# Substitutions in a minibinder against dehydrogenase/reductase SDR family member 11

The target is dehydrogenase/reductase SDR family member 11 from Cloeon dipterum.

Target sequence: MERWAGRVAVVTGASSGIGAAVAKTLVLSGMQVVGFARRDDRVKALAEELEALKASGKLHACKVDLSNHDELQKALIWTRETVGGVDVLVNNAAILLSTSLAGEGEDDPFPKWRTMVDLNLIAVQVLTKEAVKDMRRRNVDDGHIVHIGSIVGTRIVDMPGSYAYAGTKHAISVMTEGLRRELRDLGSKIRITVRQSQNDYNFVLKKFAFNNFRT

Starting binder: MKSAEEYAKKIKPKLKKLAKKGKKNGDDIVEHIEFMLKFLDYMQKKIKNNGDGDSEQDILDLLEEFFEDFDKKDEEEKEIYELFLQFLDQVR

The two are predicted to dock like this:
Amino acid sequence: MERWAGRVAVVTGASSGIGAAVAKTLVLSGMQVVGFARRDDRVKALAEELEALKASGKLHACKVDLSNHDELQKALIWTRETVGGVDVLVNNAAILLSTSLAGEGEDDPFPKWRTMVDLNLIAVQVLTKEAVKDMRRRNVDDGHIVHIGSIVGTRIVDMPGSYAYAGTKHAISVMTEGLRRELRDLGSKIRITVRQSQNDYNFVLKKFAFNNFRT
Amino acid sequence: MKSAEEYAKKIKPKLKKLAKKGKKNGDDIVEHIEFMLKFLDYMQKKIKNNGDGDSEQDILDLLEEFFEDFDKKDEEEKEIYELFLQFLDQVR
């Protein structure tokens, strides 16, 4: 964890759950962390807790609806102005809206589909692309992108109403493999990890604790 | 002790109360809670009628993913999460 001290992380969905836990751990390890959330009151409360603990890092709250592209762009500018470049991106924000692919039982599913695609897929790719561009511009060769995935990113679970959500998670899995191939062809050492959440985020912490000095 | 159905019956009213509170406050969790309620209803019906262990385990894993986003410092969310762990213990 010492190799990450003073370095910058962005964590989406930082207000609760896995996102809050990851943000807390990274700040306690000495990182500058920007926490994205639609409501920033819980992120600000976590930041105050970390100040009271005398954490060597800092948590910066950023209120943003990531499904809104204009807000996302403003959040990226604010992040650059506040902490500079990004060395670690944790894509955790996601939403499941129950909807039928055939349209059964609802008048107009389009807003739900749009929201899930915009948040779970488009925002993830915009953030990932901008993080990769920034890391490469700064010659960061140990940068890391983490997707907090889902079981439905690699399996089809027999649960009515979940399939549009599962589609967005499968798309992330496929696009992650595509990005790994593109980075390899560019000679980049930026790492991309997909972790399916099962009440276990030790994988994310272990990756940062082990420091990729081994090749 | 009775089945996972008893724990689900305790969880559902608490989820409904949390969703109602979240709607008043504009909380992000509301949409997930509404899906979780549908999920619990479907899971109860599927366990009762069919008993396919592998299919049911995948459904439980998906439900567990949503409970992981609960704020364990919030007393109401913590209580619901603890009941859900007891539900899982009964069905796994």
């Amino acid at each position: 964890m010492e190799r990450w001290a003073g370095r910058v992380a962005v964590v989406t969905g930082a207000s609760s759950g896995i996102g809050a836990a990851v943000a807390k751990t990274l700040v306690l390890s000495g990182m500058q962390v920007v926490g994205f959330a639609r409501r920033d009151d819980r992120v600000k409360a976590l930041a105050e807790e970390l100040e009271a603990l005398k954490a060597s890092g800092k948590l910066h709250a950023c209120k943003v609806d990531l499904s809104n592209h204009d807000e996302l762009q403003k959040a990226l500018i604010w992040t650059r102005e506040t902490v500079g470049g990004v060395d670690v991106l944790v894509n955790n924000a996601a939403i499941l809206l129950s909807t039928s692919l055939a349209g059964e039982g609802e008048d107009d599913p389009f807003p739900k589909w749009r929201t899930m695609v915009d948040l779970n897929l488009i925002a993830v790719q915009v953030l990932t692309k901008e993080a990769v561009k920034d890391m490469r511009r700064r010659n960061v060769d140990d940068g890391h992108i983490v997707h907090i995935g889902s079981i439905v990113g690699t399996r089809i679970v027999d649960m009515p109403g979940s399939y549009a959500y599962a589609g967005t998670k499968h798309a992330i899995s496929v696009m992650t493999e595509g990005l790994r191939r593109e980075l390899r062809d560019l000679g980049s050492k930026i790492r991309i990890t997909v972790r399916q959440s099962q009440n276990d985020y030790n994988f994310v912490l272990k990756k940062f604790a082990f420091n990729n000095f081994r090749t | 002790m009775k089945s996972a159905e008893e724990y689900a019956k305790k969880i559902k009213p608490k989820l409904k109360k949390l969703a109602k509170k979240g709607k008043k406050n504009g909380d992000d969790i509301v949409e997930h809670i509404e899906f979780m309620l549908k999920f619990l209803d479907y899971m109860q019906k599927k366990i009762k009628n069919n008993g396919d262990g592998d299919s049911e385990q995948d459904i439980l894993d998906l439900l567990e993913e949503f409970f992981e986003d609960f704020d364990k410092k919030d007393e109401e969310e913590k209580e619901i999460y603890e009941l859900f762990l007891q539900f899982l213990d009964q069905v796994r």

All structures here are computer models, and every effect on binding is predicted from them rather than measured.

## Trial 1: E64→V and E65→V

Q: What happens when two glutamates in binder helix 3 become valines?

A: The pair is expected to hurt. E64 only grazes target Q198, but E65 hydrogen-bonds to target S150 and the I151 backbone, which valine's side chain cannot do. The variant has no reliable pose, and the starting design remains the baseline.

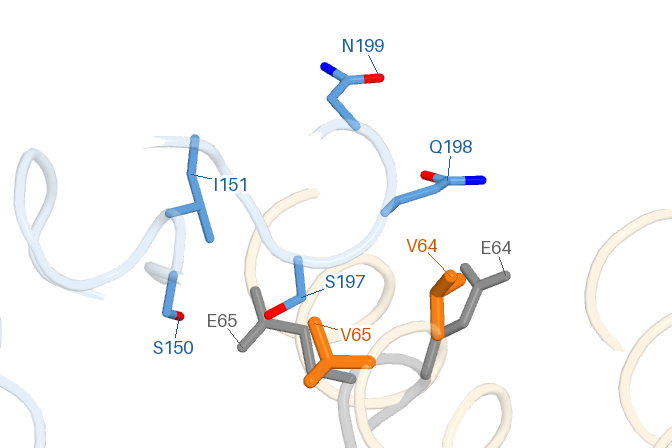
E64→V and E65→V near target S150, I151 and Q198, with old side chains gray, new ones orange and target residues blue. Throughout, dashed lines are the polar contacts of just the one model drawn; some don't hold up in repeat predictions, and the text doesn't count them.

## Trial 2: Y42→F and D61→M

Q: How does the binder fare with nonpolar side chains at these helical positions?

A: The substitutions are predicted to be neutral and are not kept. Like the residues they replace, F42 rests against target M159 and P160, and M61 against target I151.

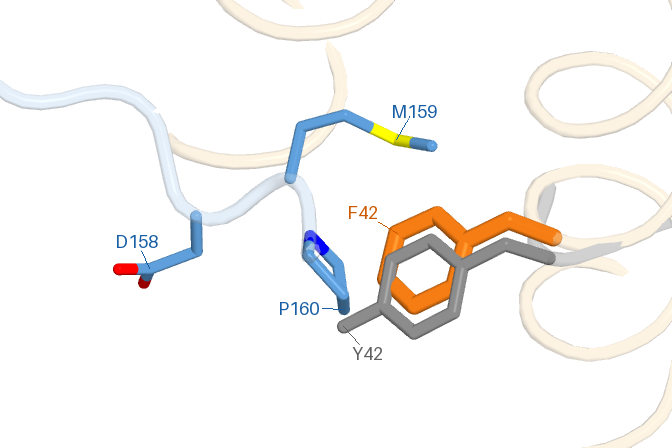
Y42→F beside target D158, M159 and P160.

## Trial 3: Q44→G

Q: Does removing a side chain from binder helix 2 matter?

A: In silico, it makes little difference. Neither residue touches the target consistently. Binder K38 gains a hydrogen bond to target S98, but the baseline stands.

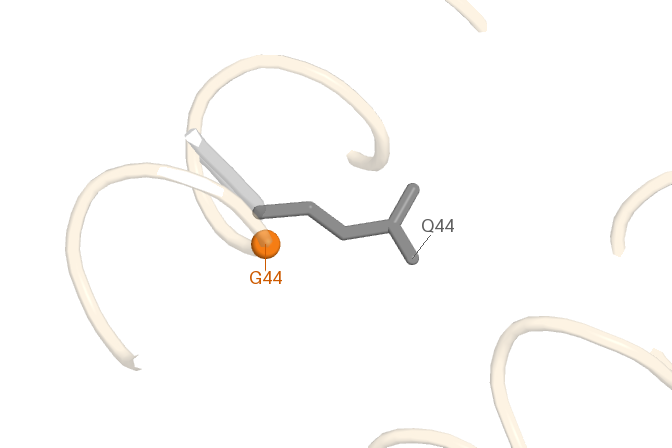
Q44→G, with no target residue close enough to draw.

## Trial 4: F66→I and Y81→L

Q: What follows when aromatic residues in binder helices 3 and 4 turn aliphatic?

A: The variant underperforms in silico and is dropped. F66 lies against target L96, while Y81 has no lasting target contact. Lost bulk might disturb the interface or the binder's own packing, but without a dependable pose the cause is unclear.

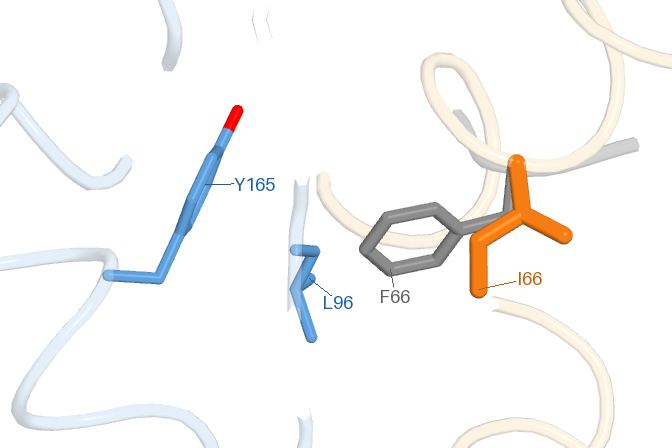
F66→I near target L96 and Y165.

## Trial 5: I59→L

Q: What does swapping isoleucine for its isomer do in binder helix 3?

A: It is predicted to be beneficial and becomes the baseline. I59 sits against the charged target D158, whereas L59 meets V157 and M159 on the same loop, plausibly better partners for a hydrocarbon side chain. Binder Y42 also gains a hydrogen bond to the target D158 backbone, while binder D28 loses its packing against target R38.

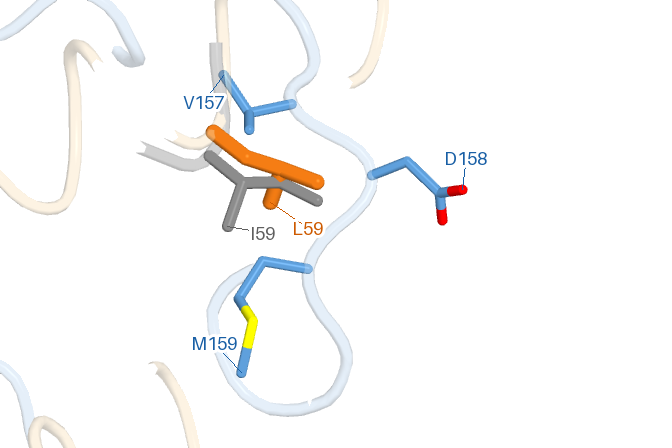
I59→L beside target V157, D158 and M159.

## Trial 6: E77→N

Q: How does a neutral amide compare with glutamate in binder helix 4?

A: It is expected to hurt badly and is discarded. E77 forms a salt bridge with target R42. Asparagine is shorter and uncharged, so losing that pairing likely explains why no convincing pose emerges.

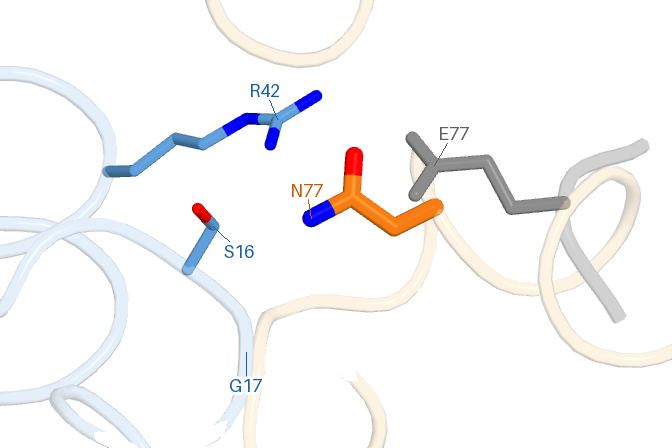
E77→N near target S16, G17 and R42, overlaid on the baseline pose.

## Trial 7: N25→W and D27→E

Q: What comes of enlarging one residue in binder helix 1 and another in the following loop?

A: The pair is predicted to be strongly deleterious and is set aside. Both original residues engage target R39, N25 through a backbone hydrogen bond and D27 through a salt bridge. Tryptophan's bulk or glutamate's extra length could spoil this arrangement, but the variant's pose is too uncertain to tell.

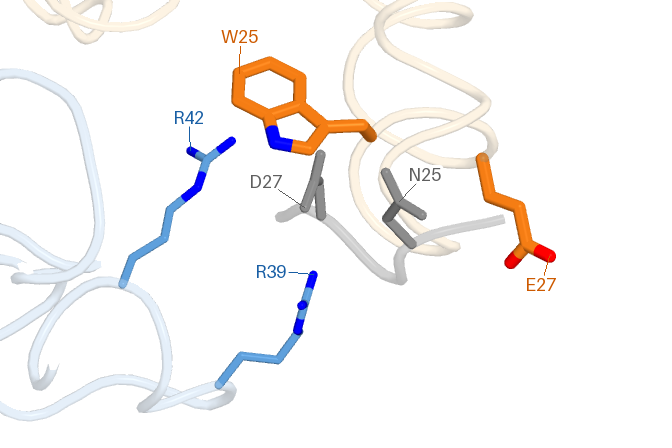
N25→W and D27→E near target R39 and R42, overlaid on the baseline pose.

## Trial 8: E65→I

Q: What is the effect of isoleucine alone at binder position 65?

A: It underperforms by a wide margin in silico, with no reliable pose, and is not kept. Isoleucine cannot reproduce glutamate's hydrogen bonds to target S150 and the I151 backbone. This single substitution shows that position 65 matters on its own.

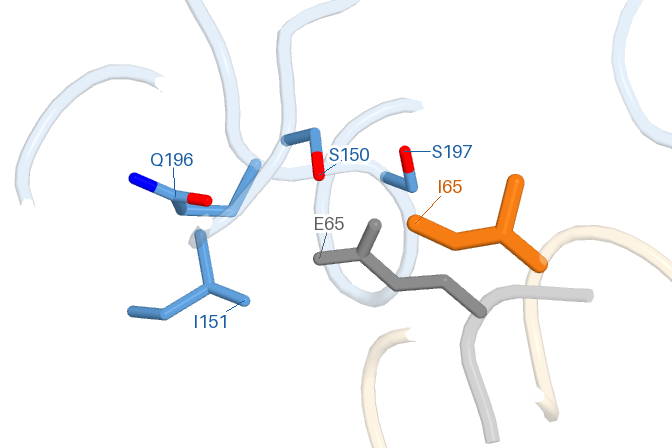
E65→I near target S150, I151 and S197.

## Trial 9: D27→G and E65→N

Q: How do a loop glycine and a shorter polar residue at 65 affect the binder?

A: Together they are expected to hurt severely, so the baseline stays. Glycine cannot form D27's salt bridge with target R39, and asparagine may lack the reach or charge to replace E65 at target S150 and I151. No trustworthy pose emerges, and either change could be responsible.

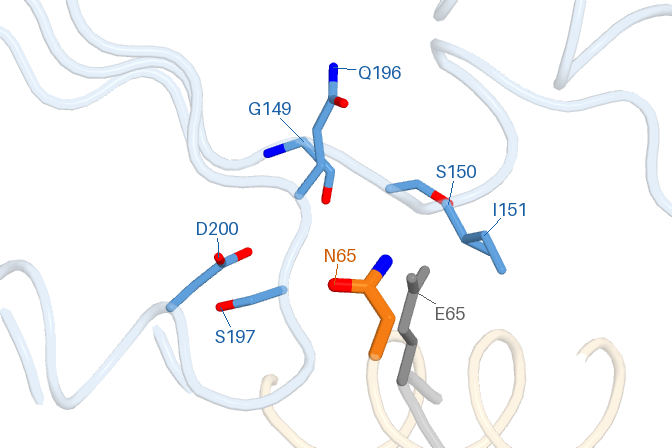
E65→N near target S150, I151 and S197, overlaid on the baseline pose.

## Trial 10: D58→M and E65→S

Q: What if two acids in binder helix 3 become methionine and serine?

A: The combination is predicted to be deleterious and is dropped. D58 pairs with target R155 and touches I151 and V157. Methionine offers no charge, and serine is probably too short for E65's hydrogen bonds. The pose is uncertain, and the two effects cannot be separated.

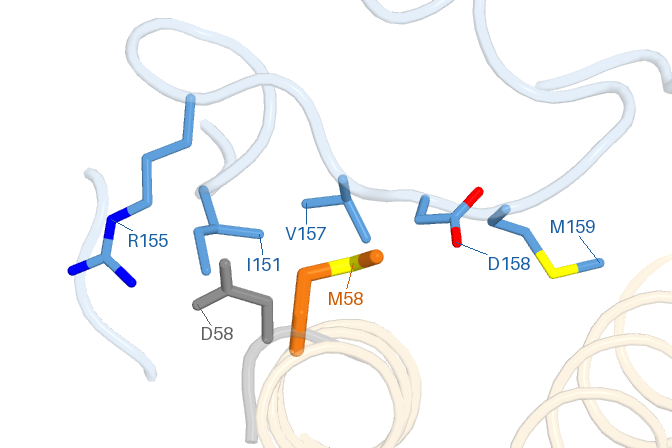
D58→M near target I151, R155 and V157, overlaid on the baseline pose.

## Trial 11: F66→I

Q: How does this substitution fare without Y81→L?

A: It is predicted to be neutral and is not adopted. Isoleucine preserves the contact with target L96, though binder D58 stops touching target I151. Trial 4's setback may therefore reflect Y81→L or the combination, although the baseline has since changed.

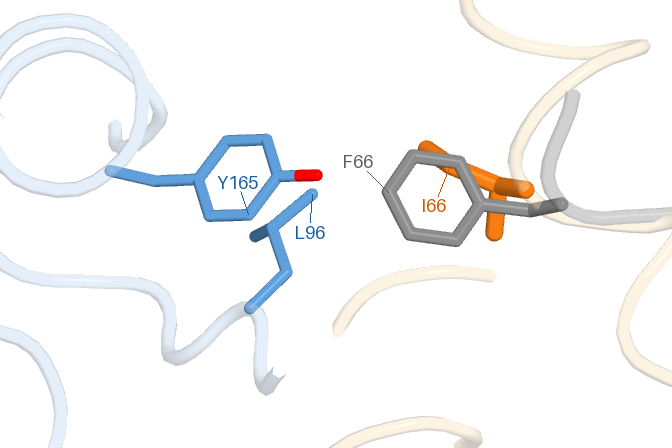
F66→I beside target L96 and Y165.

## Trial 12: E68→I and L88→Y

Q: What do an isoleucine in binder helix 3 and a tyrosine in helix 4 bring?

A: The variant outperforms in silico and becomes the baseline. E68 leans on target Q198, whereas I68 meets target Y201, whose ring suits a nonpolar neighbor. Y88 just brushes target N199, where L88 had no steady contact. Binder D28 regains packing against target R38, and binder F35 loses target S162. The I68 contact is a plausible cause, but neither substitution is tested alone.

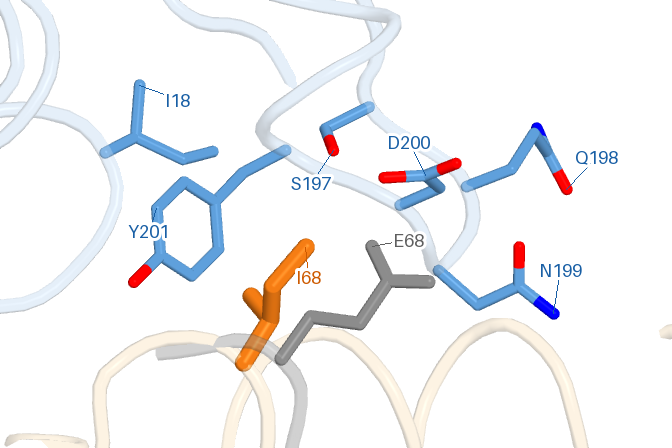
E68→I near target S197, Q198 and Y201.

## Trial 13: L85→M

Q: Does a more flexible hydrophobic residue in binder helix 4 change anything?

A: No real change is predicted, and the baseline keeps L85. Neither side chain makes sustained contact with the target.

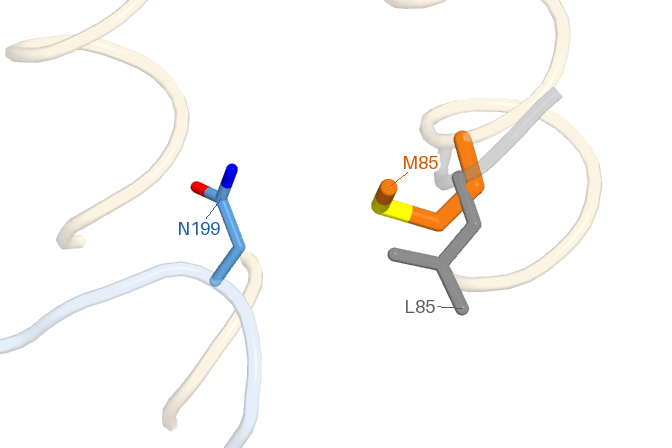
L85→M with target N199 nearby.

## Trial 14: E64→G

Q: What happens when binder position 64 loses its side chain?

A: The variant roughly matches the baseline in silico and is not kept. E64's contact with target N199 disappears, as does binder D28's packing against target R38. Both seem dispensable, which points toward E65→V as the main problem in trial 1.

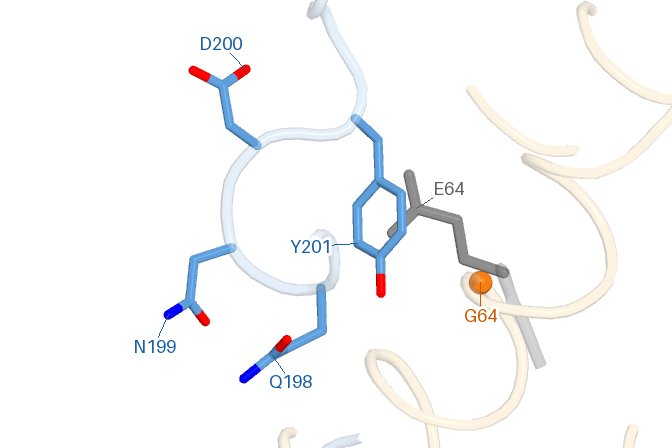
E64→G near target Q198, N199 and Y201.

## Trial 15: F39→L and E65→R

Q: How does the binder respond to a smaller residue in helix 2 and a reversed charge at 65?

A: The pair is expected to hurt and is discarded. L39 retains F39's contact with target M159. R65 hydrogen-bonds to target N92 instead of S150 and I151, and binder L62 loses target I151 and V157. Binder F35 and I68 pick up target S162 and I18, respectively, apparently too little to compensate. Given trial 8, losing E65 is the likelier cause.

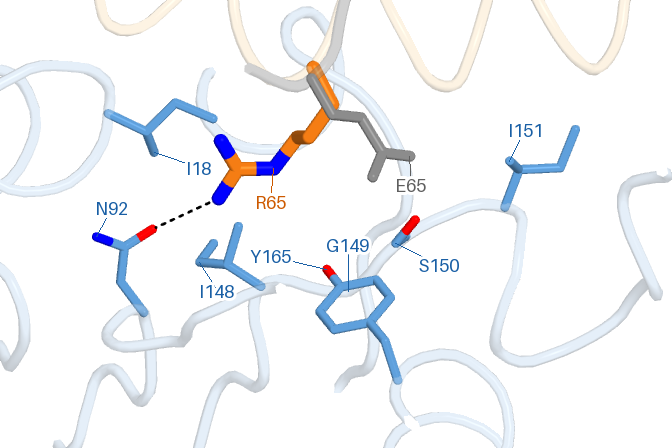
E65→R near target N92, S150 and I151.

## Trial 16: Y42→H and K72→L

Q: What results from histidine in binder helix 2 and leucine in the loop after helix 3?

A: This variant underperforms in silico, leaving the baseline unchanged. H42 keeps Y42's contacts with target M159, P160 and the D158 backbone but loses a second hydrogen bond to D158. L72 touches target G17, whereas K72 lies against Y201. The binder shifts, making some new contacts but separating its D28 from target R38 and its H32 from target I95. Either substitution could drive the movement.

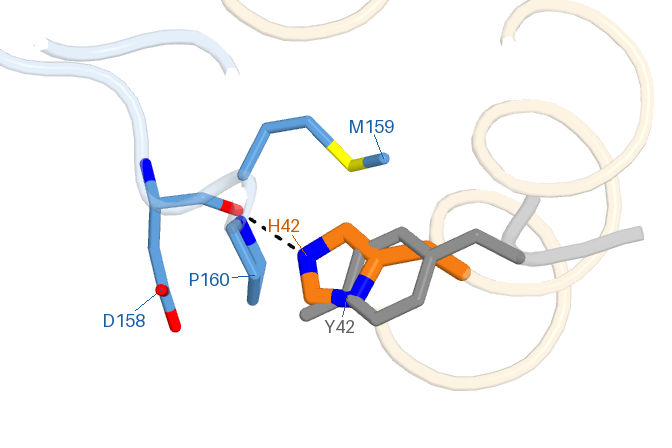
Y42→H beside target D158, M159 and P160.

## Trial 17: E31→P and L62→F

Q: What do proline in binder helix 2 and phenylalanine in helix 3 do?

A: They are predicted to be strongly beneficial, and both are kept. P31 touches target L97, as E31 does. F62 retains leucine's contacts with target I151, V152 and V157 and adds M159, S162 and Y165, while binder D69 loses a backbone hydrogen bond to target S16. The larger ring probably fills a mostly hydrophobic pocket more completely, though proline's share is unknown.

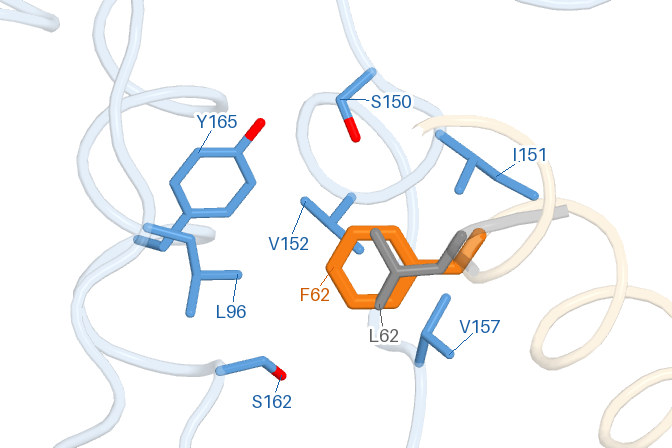
L62→F among target I151, V152, V157, S162 and Y165.

## The resulting design

The best design overall carries E31→P, I59→L, L62→F, E68→I and L88→Y. It far outperforms the start in silico, and its interface is modelled with confidence.

Final binder: MKSAEEYAKKIKPKLKKLAKKGKKNGDDIVPHIEFMLKFLDYMQKKIKNNGDGDSEQDLLDFLEEFFIDFDKKDEEEKEIYELFLQFYDQVR

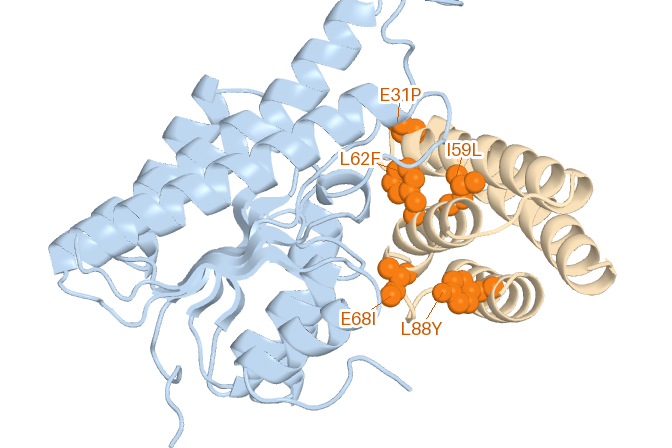
The whole final complex, with the target pale blue, the binder pale orange and side chains that differ from the start as orange spheres.

## What this target wants from a binder

The predictions favor nonpolar packing from binder helices 2 and 3: leucine at 59 against target V157 and M159 and, judging from paired substitutions, an aromatic ring at 62 and isoleucine at 68 against target Y201. Binder F35, F39 and Y42 also cover target M159, while either phenylalanine or isoleucine at 66 serves against target L96.

They also favor two specific glutamates: binder E65, hydrogen-bonded to target S150 and the I151 backbone, and E77, paired with target R42. Every variant replacing either is predicted to bind worse. Binder D28, K46, D58 and K73 add salt bridges to target R38, D158, R155 and E49, respectively, though none is tested alone.

Binder positions 44, 64 and 85 tolerate the single substitutions tried, without predicted gain. The models argue against trading the key glutamates for hydrophobic, shorter or positive residues and, less directly, against disturbing binder N25 and D27 near target R39.